Reading a binding site through single replacements: a small helical binder on a DUF1905 domain

A tryptophan stands out on this target. It sits in a loop, followed directly by arginine, glycine, proline, serine, proline and histidine, so a binder meets a broad aromatic ring, a stretch of backbone and small side chains all in one place. The target is a bacterial DUF1905 domain-containing protein, and the binder is a minibinder built from helices. Every structure and every binding outcome here is computed from modeled complexes; none is measured.

The target chain: MEWTWVGEIVEWRGPSPHHFVMTPDFVSLALREISPALTYGWGAIPVEVVLGATTFTTSLFPRGHDYAVPLKLAVRSAEGVSLGDRVHIAIRVRT
The starting binder, which is the first template: MSALDRAAEYLKRALFEALEERARTEEDRRLVRRMKVLIREMVRKVEEIRDPREKAIDVMLMRLQLEDVRQGMDLEAILEQLERGANQ

Structure prediction before any mutation:
Amino acid sequence: MEWTWVGEIVEWRGPSPHHFVMTPDFVSLALREISPALTYGWGAIPVEVVLGATTFTTSLFPRGHDYAVPLKLAVRSAEGVSLGDRVHIAIRVRT
Amino acid sequence: MSALDRAAEYLKRALFEALEERARTEEDRRLVRRMKVLIREMVRKVEEIRDPREKAIDVMLMRLQLEDVRQGMDLEAILEQLERGANQ
């Protein structure tokens, strides 16, 4: 279960700020169909992510009809990317 | 106090401990003191969230912030991220 798209780095506007790329519609639909079998806890989906030359693991967080791919500071620093940048990103669901 | 509020309080203490372990110079200690103020505000706002699902997301994002601190990311970069949240 793998997907690739171009997404914009956006900011979570809650009290715990963080940077994300949101899943596009086709990924969101696919994840919602399989999410009951994949989630742990409150709906997080474990994934491996490829962003540029960096591969890392994290969990997707549900947000509205979509999922947020969190981008840790270490990853953003390594790739030289910032809020508002459009990036090529790939995810693979981990089971 | 809810389970999510207890988690937020635990993460606050873990963040403080991790930041204090990294404070080697007087400049570091100054940054850490400022970060603690911002983290206390963040936790207060998280605890005020009424929707449990939204609160859970913010608590999980606090865990990611703790990861950044523990990975040794630049203290000024972490402070900048915290300050962006305070301005929201």

The tryptophan is the target's W12, and its loop runs on to H18. In the starting model, the binder's helix 3 lies over this loop, with D58 hydrogen-bonding to W12 and S16 and L61 resting against W12, S16 and H18. Further along, the binder meets the target's L73, A74 and R76. Each variant below changes the current template, and a replacement is carried forward only if predicted binding improves.

Which direction does binding move with Q65M? Upward, the model predicts, by a clear step. Position 65 is on the binder's helix 3, where glutamine hydrogen-bonds to the backbone of the target's P17. Methionine gives up that bond and lies against P17 instead. Nearby, the binder's D68 gains contacts with K72 and A74. A nonpolar side chain probably suits proline well. Q65M joins the template.

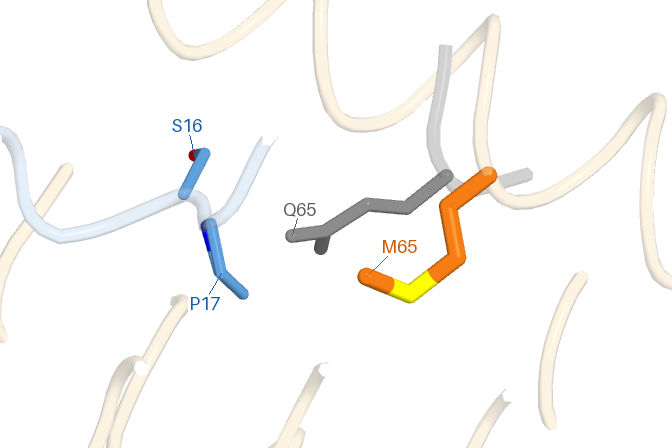
Q65M on the binder, with the target's S16 and P17; the old side chain is gray, the new one orange and the target's residues blue. Only one of the repeated predictions is pictured each time, with dashes for its possible hydrogen bonds; the text goes by what most predictions agree on, which may be fewer bonds.

I'm planning to introduce M73I. What happens to binding? It stays about where it is, by prediction. Position 73 is in the loop before the binder's helix 4, and methionine there touches the target's L73 and A74. Isoleucine touches the same pair. Both side chains are nonpolar, which likely explains the tie. The template keeps M73.

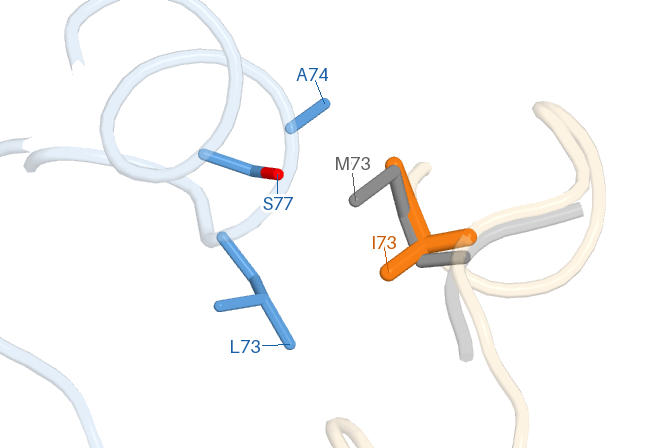
M73I on the binder, near the target's L73, A74 and S77.

Will the target be bound less tightly after K45R + D58M? Yes, far less tightly, according to the prediction. In the template, K45 on helix 2 rests on the target's P15, while D58 on helix 3 hydrogen-bonds to W12 and S16. The variant has no reliable modeled pose, so its new contacts can't be read. Losing the acid at 58 may matter, but the two replacements came together and neither can be blamed alone. Both are dropped.

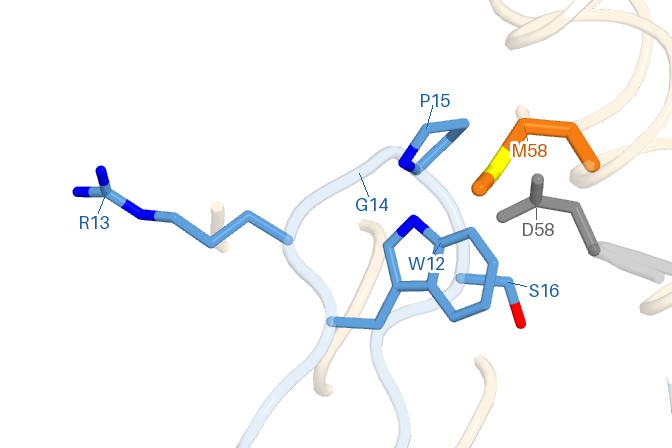
D58M on the binder, facing the target's W12, R13, G14, P15 and S16.

Does the L61I variant enhance binding of the binder to the target? No, it is predicted to reduce binding severely. L61, on helix 3, lies against the target's W12, S16, H18 and F61. Isoleucine keeps the first three but trades F61 for F20, and elsewhere M65 loses P17 and Q81 loses its hydrogen bond to R76. The two side chains are equal in size and both greasy, so the difference in shape is the likely cause. L61 stays.

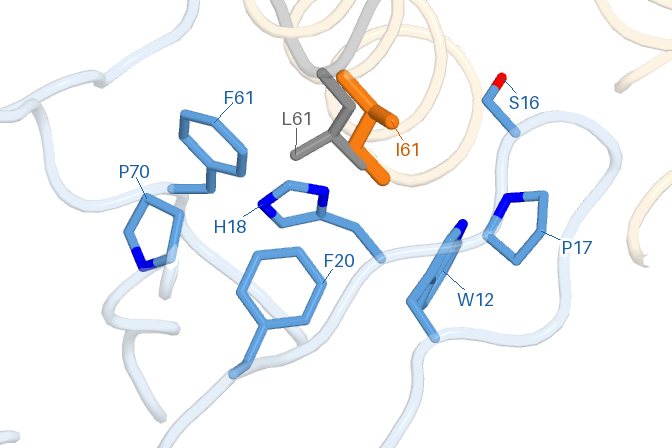
L61I on the binder, among the target's W12, S16, P17, H18, F20, F61 and P70.

Which direction does binding move with A56Q? Nowhere much; the prediction is roughly flat. A56 is on helix 3, against the target's W42, and the longer, polar glutamine touches that same tryptophan. The extra size seems to be tolerated without adding anything. The template is unchanged.

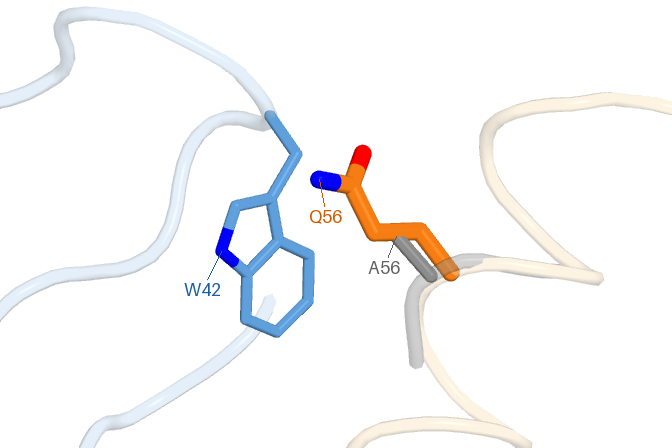
A56Q on the binder, beside the target's W42.

I'm planning to introduce D58Y. What happens to binding? It decreases, by prediction. Here position 58 changes alone. The aspartate's hydrogen bonds to W12 and S16 disappear, and tyrosine instead lies against G14, P15 and S16. I49 and M65 also lose their proline contacts, though Q81 gains a hydrogen bond to H18. Aromatic surface apparently doesn't make up for the lost acid. D58 remains.

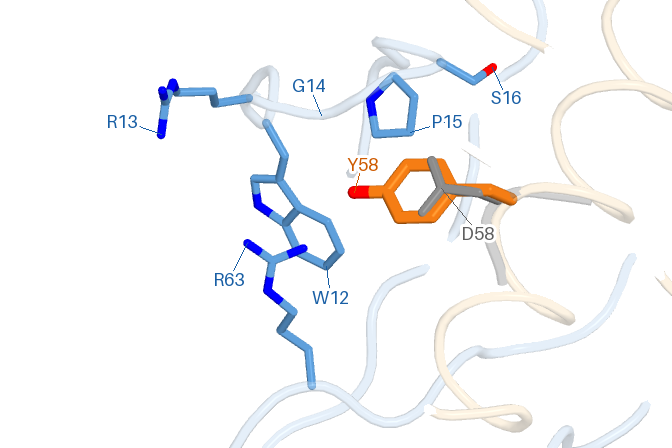
D58Y on the binder, near the target's W12, R13, G14, P15, S16 and R63.

Will the target be bound less tightly after K45Y? Yes, far less tightly, the model expects. Tyrosine on helix 2 still meets P15, just as lysine did, so the contact at this position doesn't explain the drop. Elsewhere M65 loses P17, and the binder's R84 comes close to the target's R13, where two positive charges should repel. That may contribute, but the size of the fall stays partly unexplained. K45 is kept.

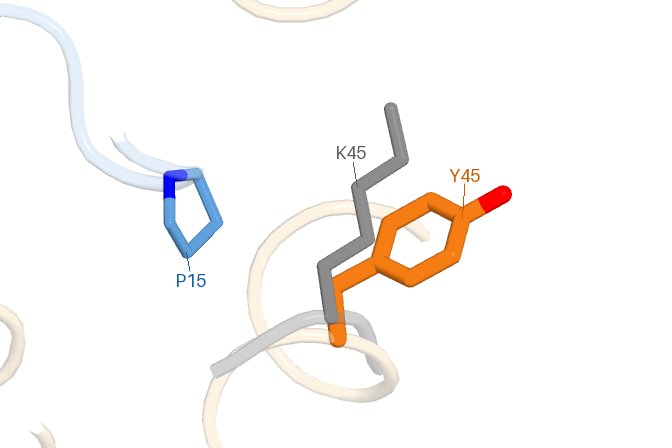
K45Y on the binder, against the target's P15.

Does the L4K + E67M variant enhance binding? No, predicted binding falls a long way. L4, on helix 1, has no steady contact with the target before or after. E67, on helix 3, forms a salt bridge with the target's K72, and methionine, having no charge, can't. The whole pose shifts too, and D68 loses its contacts with L73 and A74. The lost salt bridge is a plausible cause, though the pairing leaves it unproven. Neither replacement is carried forward.

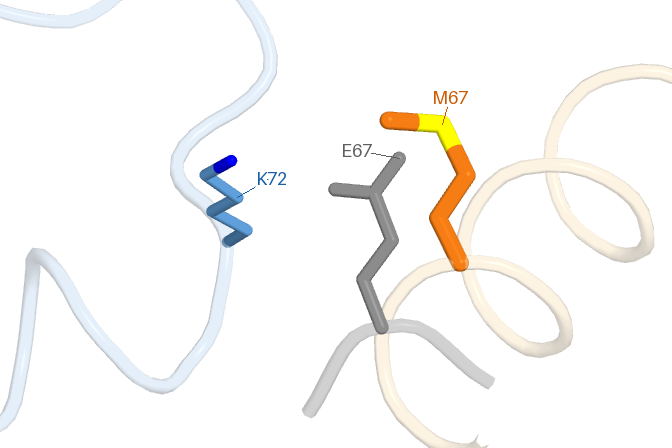
E67M on the binder, facing the target's K72.

Which direction does binding move with L4E + D68N? Steeply downward, by prediction. D68, on helix 3, hydrogen-bonds to the backbone of the target's L73 and A74 and touches K72. Asparagine is similar in size but uncharged, which may suit a site beside a lysine less well. The variant has no dependable pose, however, and L4E changed at the same time, so the cause stays open. The template holds.

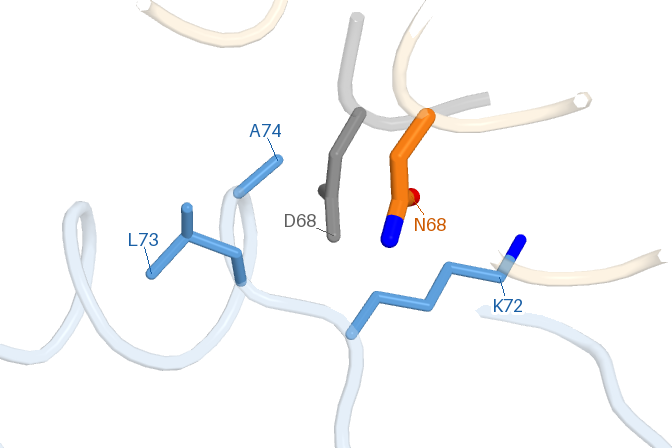
D68N on the binder, near the target's K72, L73 and A74.

I'm planning to introduce D58Q. What happens to binding? It decreases, the prediction says. Glutamine keeps a hydrogen bond to the backbone of S16 and touches P15, but the bond to W12 is gone, as is the one from the binder's own backbone to S16. Glutamine is polar but carries no charge, so polarity alone seems not to be enough here. D58 stays again.

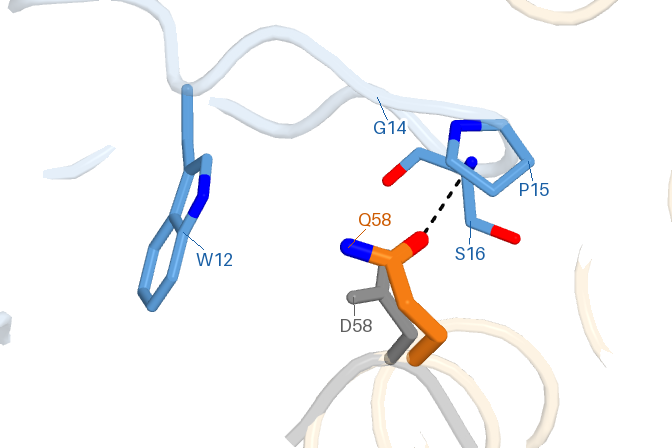
D58Q on the binder, with the target's W12, G14, P15 and S16.

Will the target be bound less tightly after M73Q? Yes, less tightly, in the model's estimate. Glutamine still reaches L73 and A74, but D68 loses its contact with K72 and its hydrogen bond to A74. A polar side chain against leucine and alanine is probably a poorer match than methionine or isoleucine. The template keeps M73.

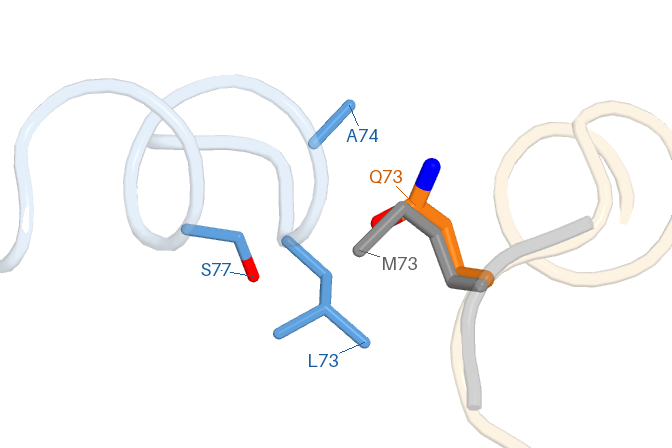
M73Q on the binder, near the target's L73, A74 and S77.

Does the I57M + M60I variant enhance binding? No, it is predicted to reduce it. Both positions are on helix 3. Methionine at 57 touches W12 and F61, exactly as isoleucine did, and isoleucine at 60 gains F61 where M60 only grazed S59. The contacts look no poorer, so they don't explain the loss, and the pair can't be separated. Both original residues remain.

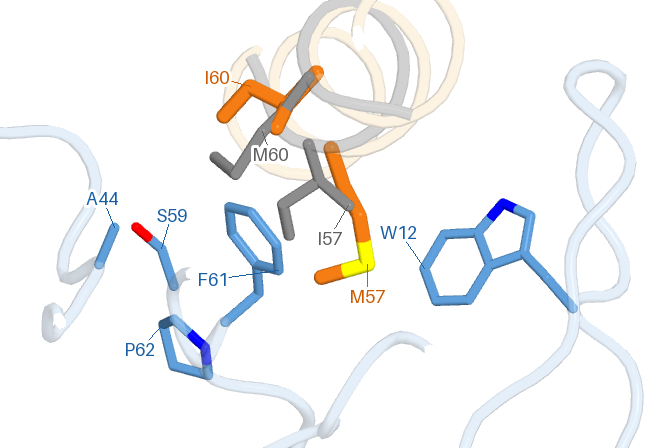
I57M + M60I on the binder, among the target's W12, A44, S59, F61 and P62.

Which direction does binding move with E67L? Sharply downward, by prediction. This time position 67 changes alone. Leucine can't form the salt bridge that E67 makes with the target's K72, and no trustworthy pose is modeled for the variant. Losing a charge opposite a lysine is the likely reason. E67 is kept.

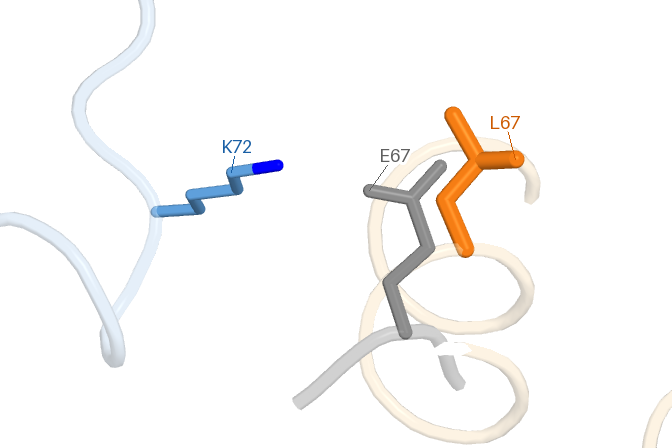
E67L on the binder, facing the target's K72.

I'm planning to introduce M60K. What happens to binding? It drops greatly, the model predicts. M60 makes only slight contact with S59 in the template, yet aromatic F61 is close by. Lysine brings a positive charge to this largely greasy neighborhood, a probable penalty, though without a reliable pose its contacts can't be checked. M60 stays.

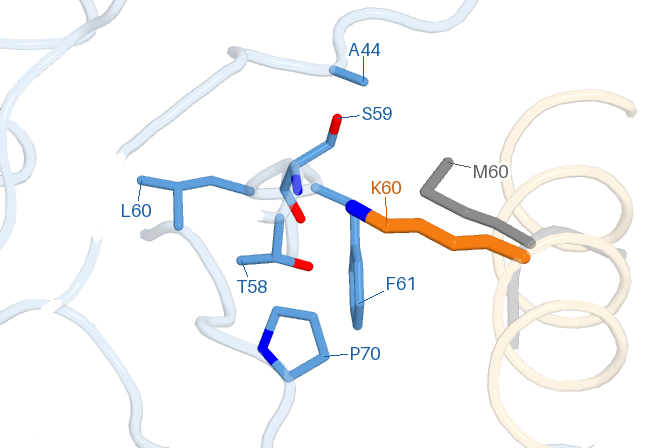
M60K on the binder, the variant laid onto the earlier design's pose, with the target's A44, T58, S59, L60, F61 and P70.

Will the target be bound less tightly after D58E? No, more tightly, by prediction. Glutamate keeps every hydrogen bond that aspartate makes to W12 and S16, still touches P15 and S16, and adds G14. It has the same charge and a slightly longer side chain, which probably accounts for the added reach. D58E joins Q65M in the template.

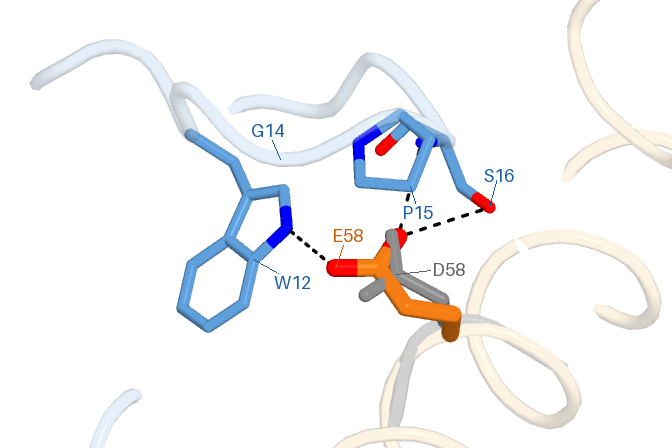
D58E on the binder, with the target's W12, G14, P15 and S16.

Does the L15M + R53M variant enhance binding? Yes, predicted binding improves plainly. L15, on helix 1, has no steady target contact, and neither does its methionine. R53, on helix 3, rests on the target's W42, while methionine only skims W42 and P62. A77 gains a contact with L73. These changes don't really explain the gain, and credit can't be divided between the two. Both enter the template.

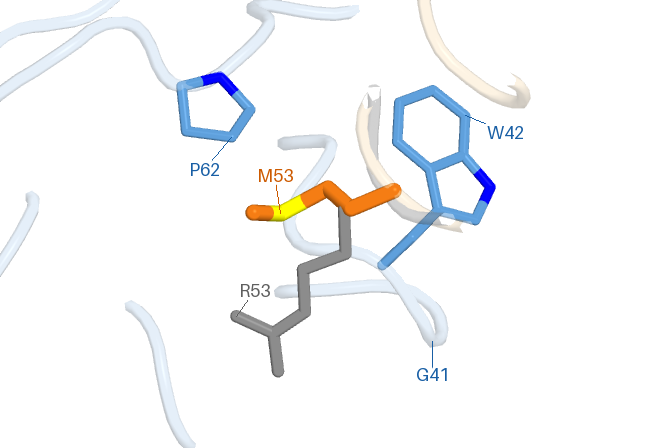
R53M on the binder, near the target's G41, W42 and P62.

Which direction does binding move with Q71A? Neither way; the prediction is about level. Q71, near the end of helix 3, only brushes the target's K72 and A74, and alanine touches nothing steadily. So little contact was there to lose that the tie makes sense. Q71 stays.

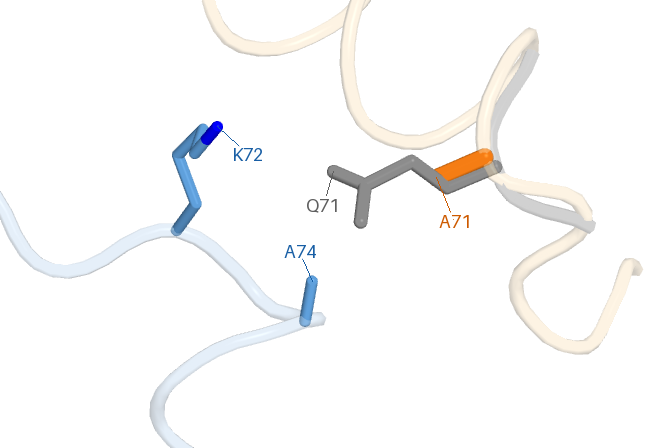
Q71A on the binder, near the target's K72 and A74.

I'm planning to introduce E58R. What happens to binding? It falls drastically, by prediction. Arginine abandons W12 and S16 and hydrogen-bonds to the backbone of W42 instead. The pose shifts, I57 loses W12 and W42, and L61 loses W12. Swapping a negative charge for a positive one probably undoes the arrangement around this loop. The template keeps E58.

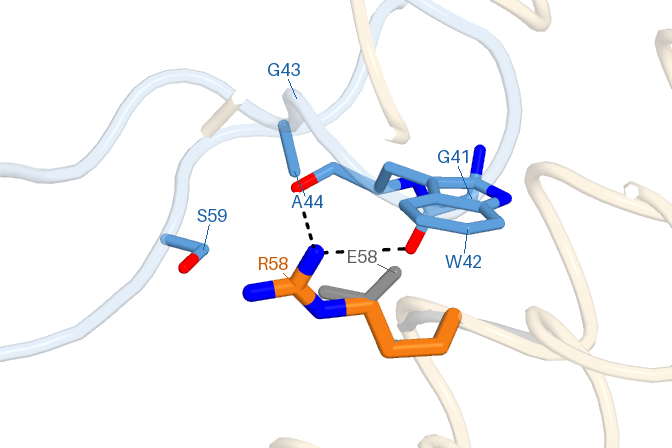
E58R on the binder, the old binder laid onto the new pose, with the target's G41, W42, G43, A44 and S59.

The best design therefore carries Q65M, D58E, L15M and R53M, and it is predicted to bind far better than the starting binder.

The final binder: MSALDRAAEYLKRAMFEALEERARTEEDRRLVRRMKVLIREMVRKVEEIRDPMEKAIEVMLMRLMLEDVRQGMDLEAILEQLERGANQ

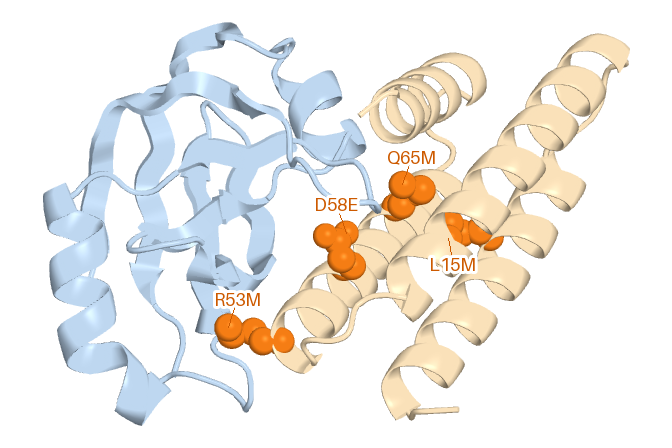
The whole final complex, target pale blue and binder pale orange, with the side chains that differ from the start as orange spheres.

What does this target want from a binder? Above all, the predictions favor an acid at 58, facing W12 and S16: glutamate does better than aspartate, while tyrosine, glutamine and arginine all do worse. They favor a second acid at 67, opposite K72, and probably a third at 68, although that position was changed only alongside another. Leucine at 61 suits the W12 and H18 surface, and even isoleucine is a poor substitute. Methionine suits 65, beside P17, and a nonpolar side chain suits 73, beside L73 and A74. Lysine looks best left at 45, for reasons the contacts don't settle, and a positive charge is best avoided at 60. Positions 56 and 71 appear tolerant of the one replacement tried at each. The gain from 15 and 53 belongs to the pair until each is tested alone.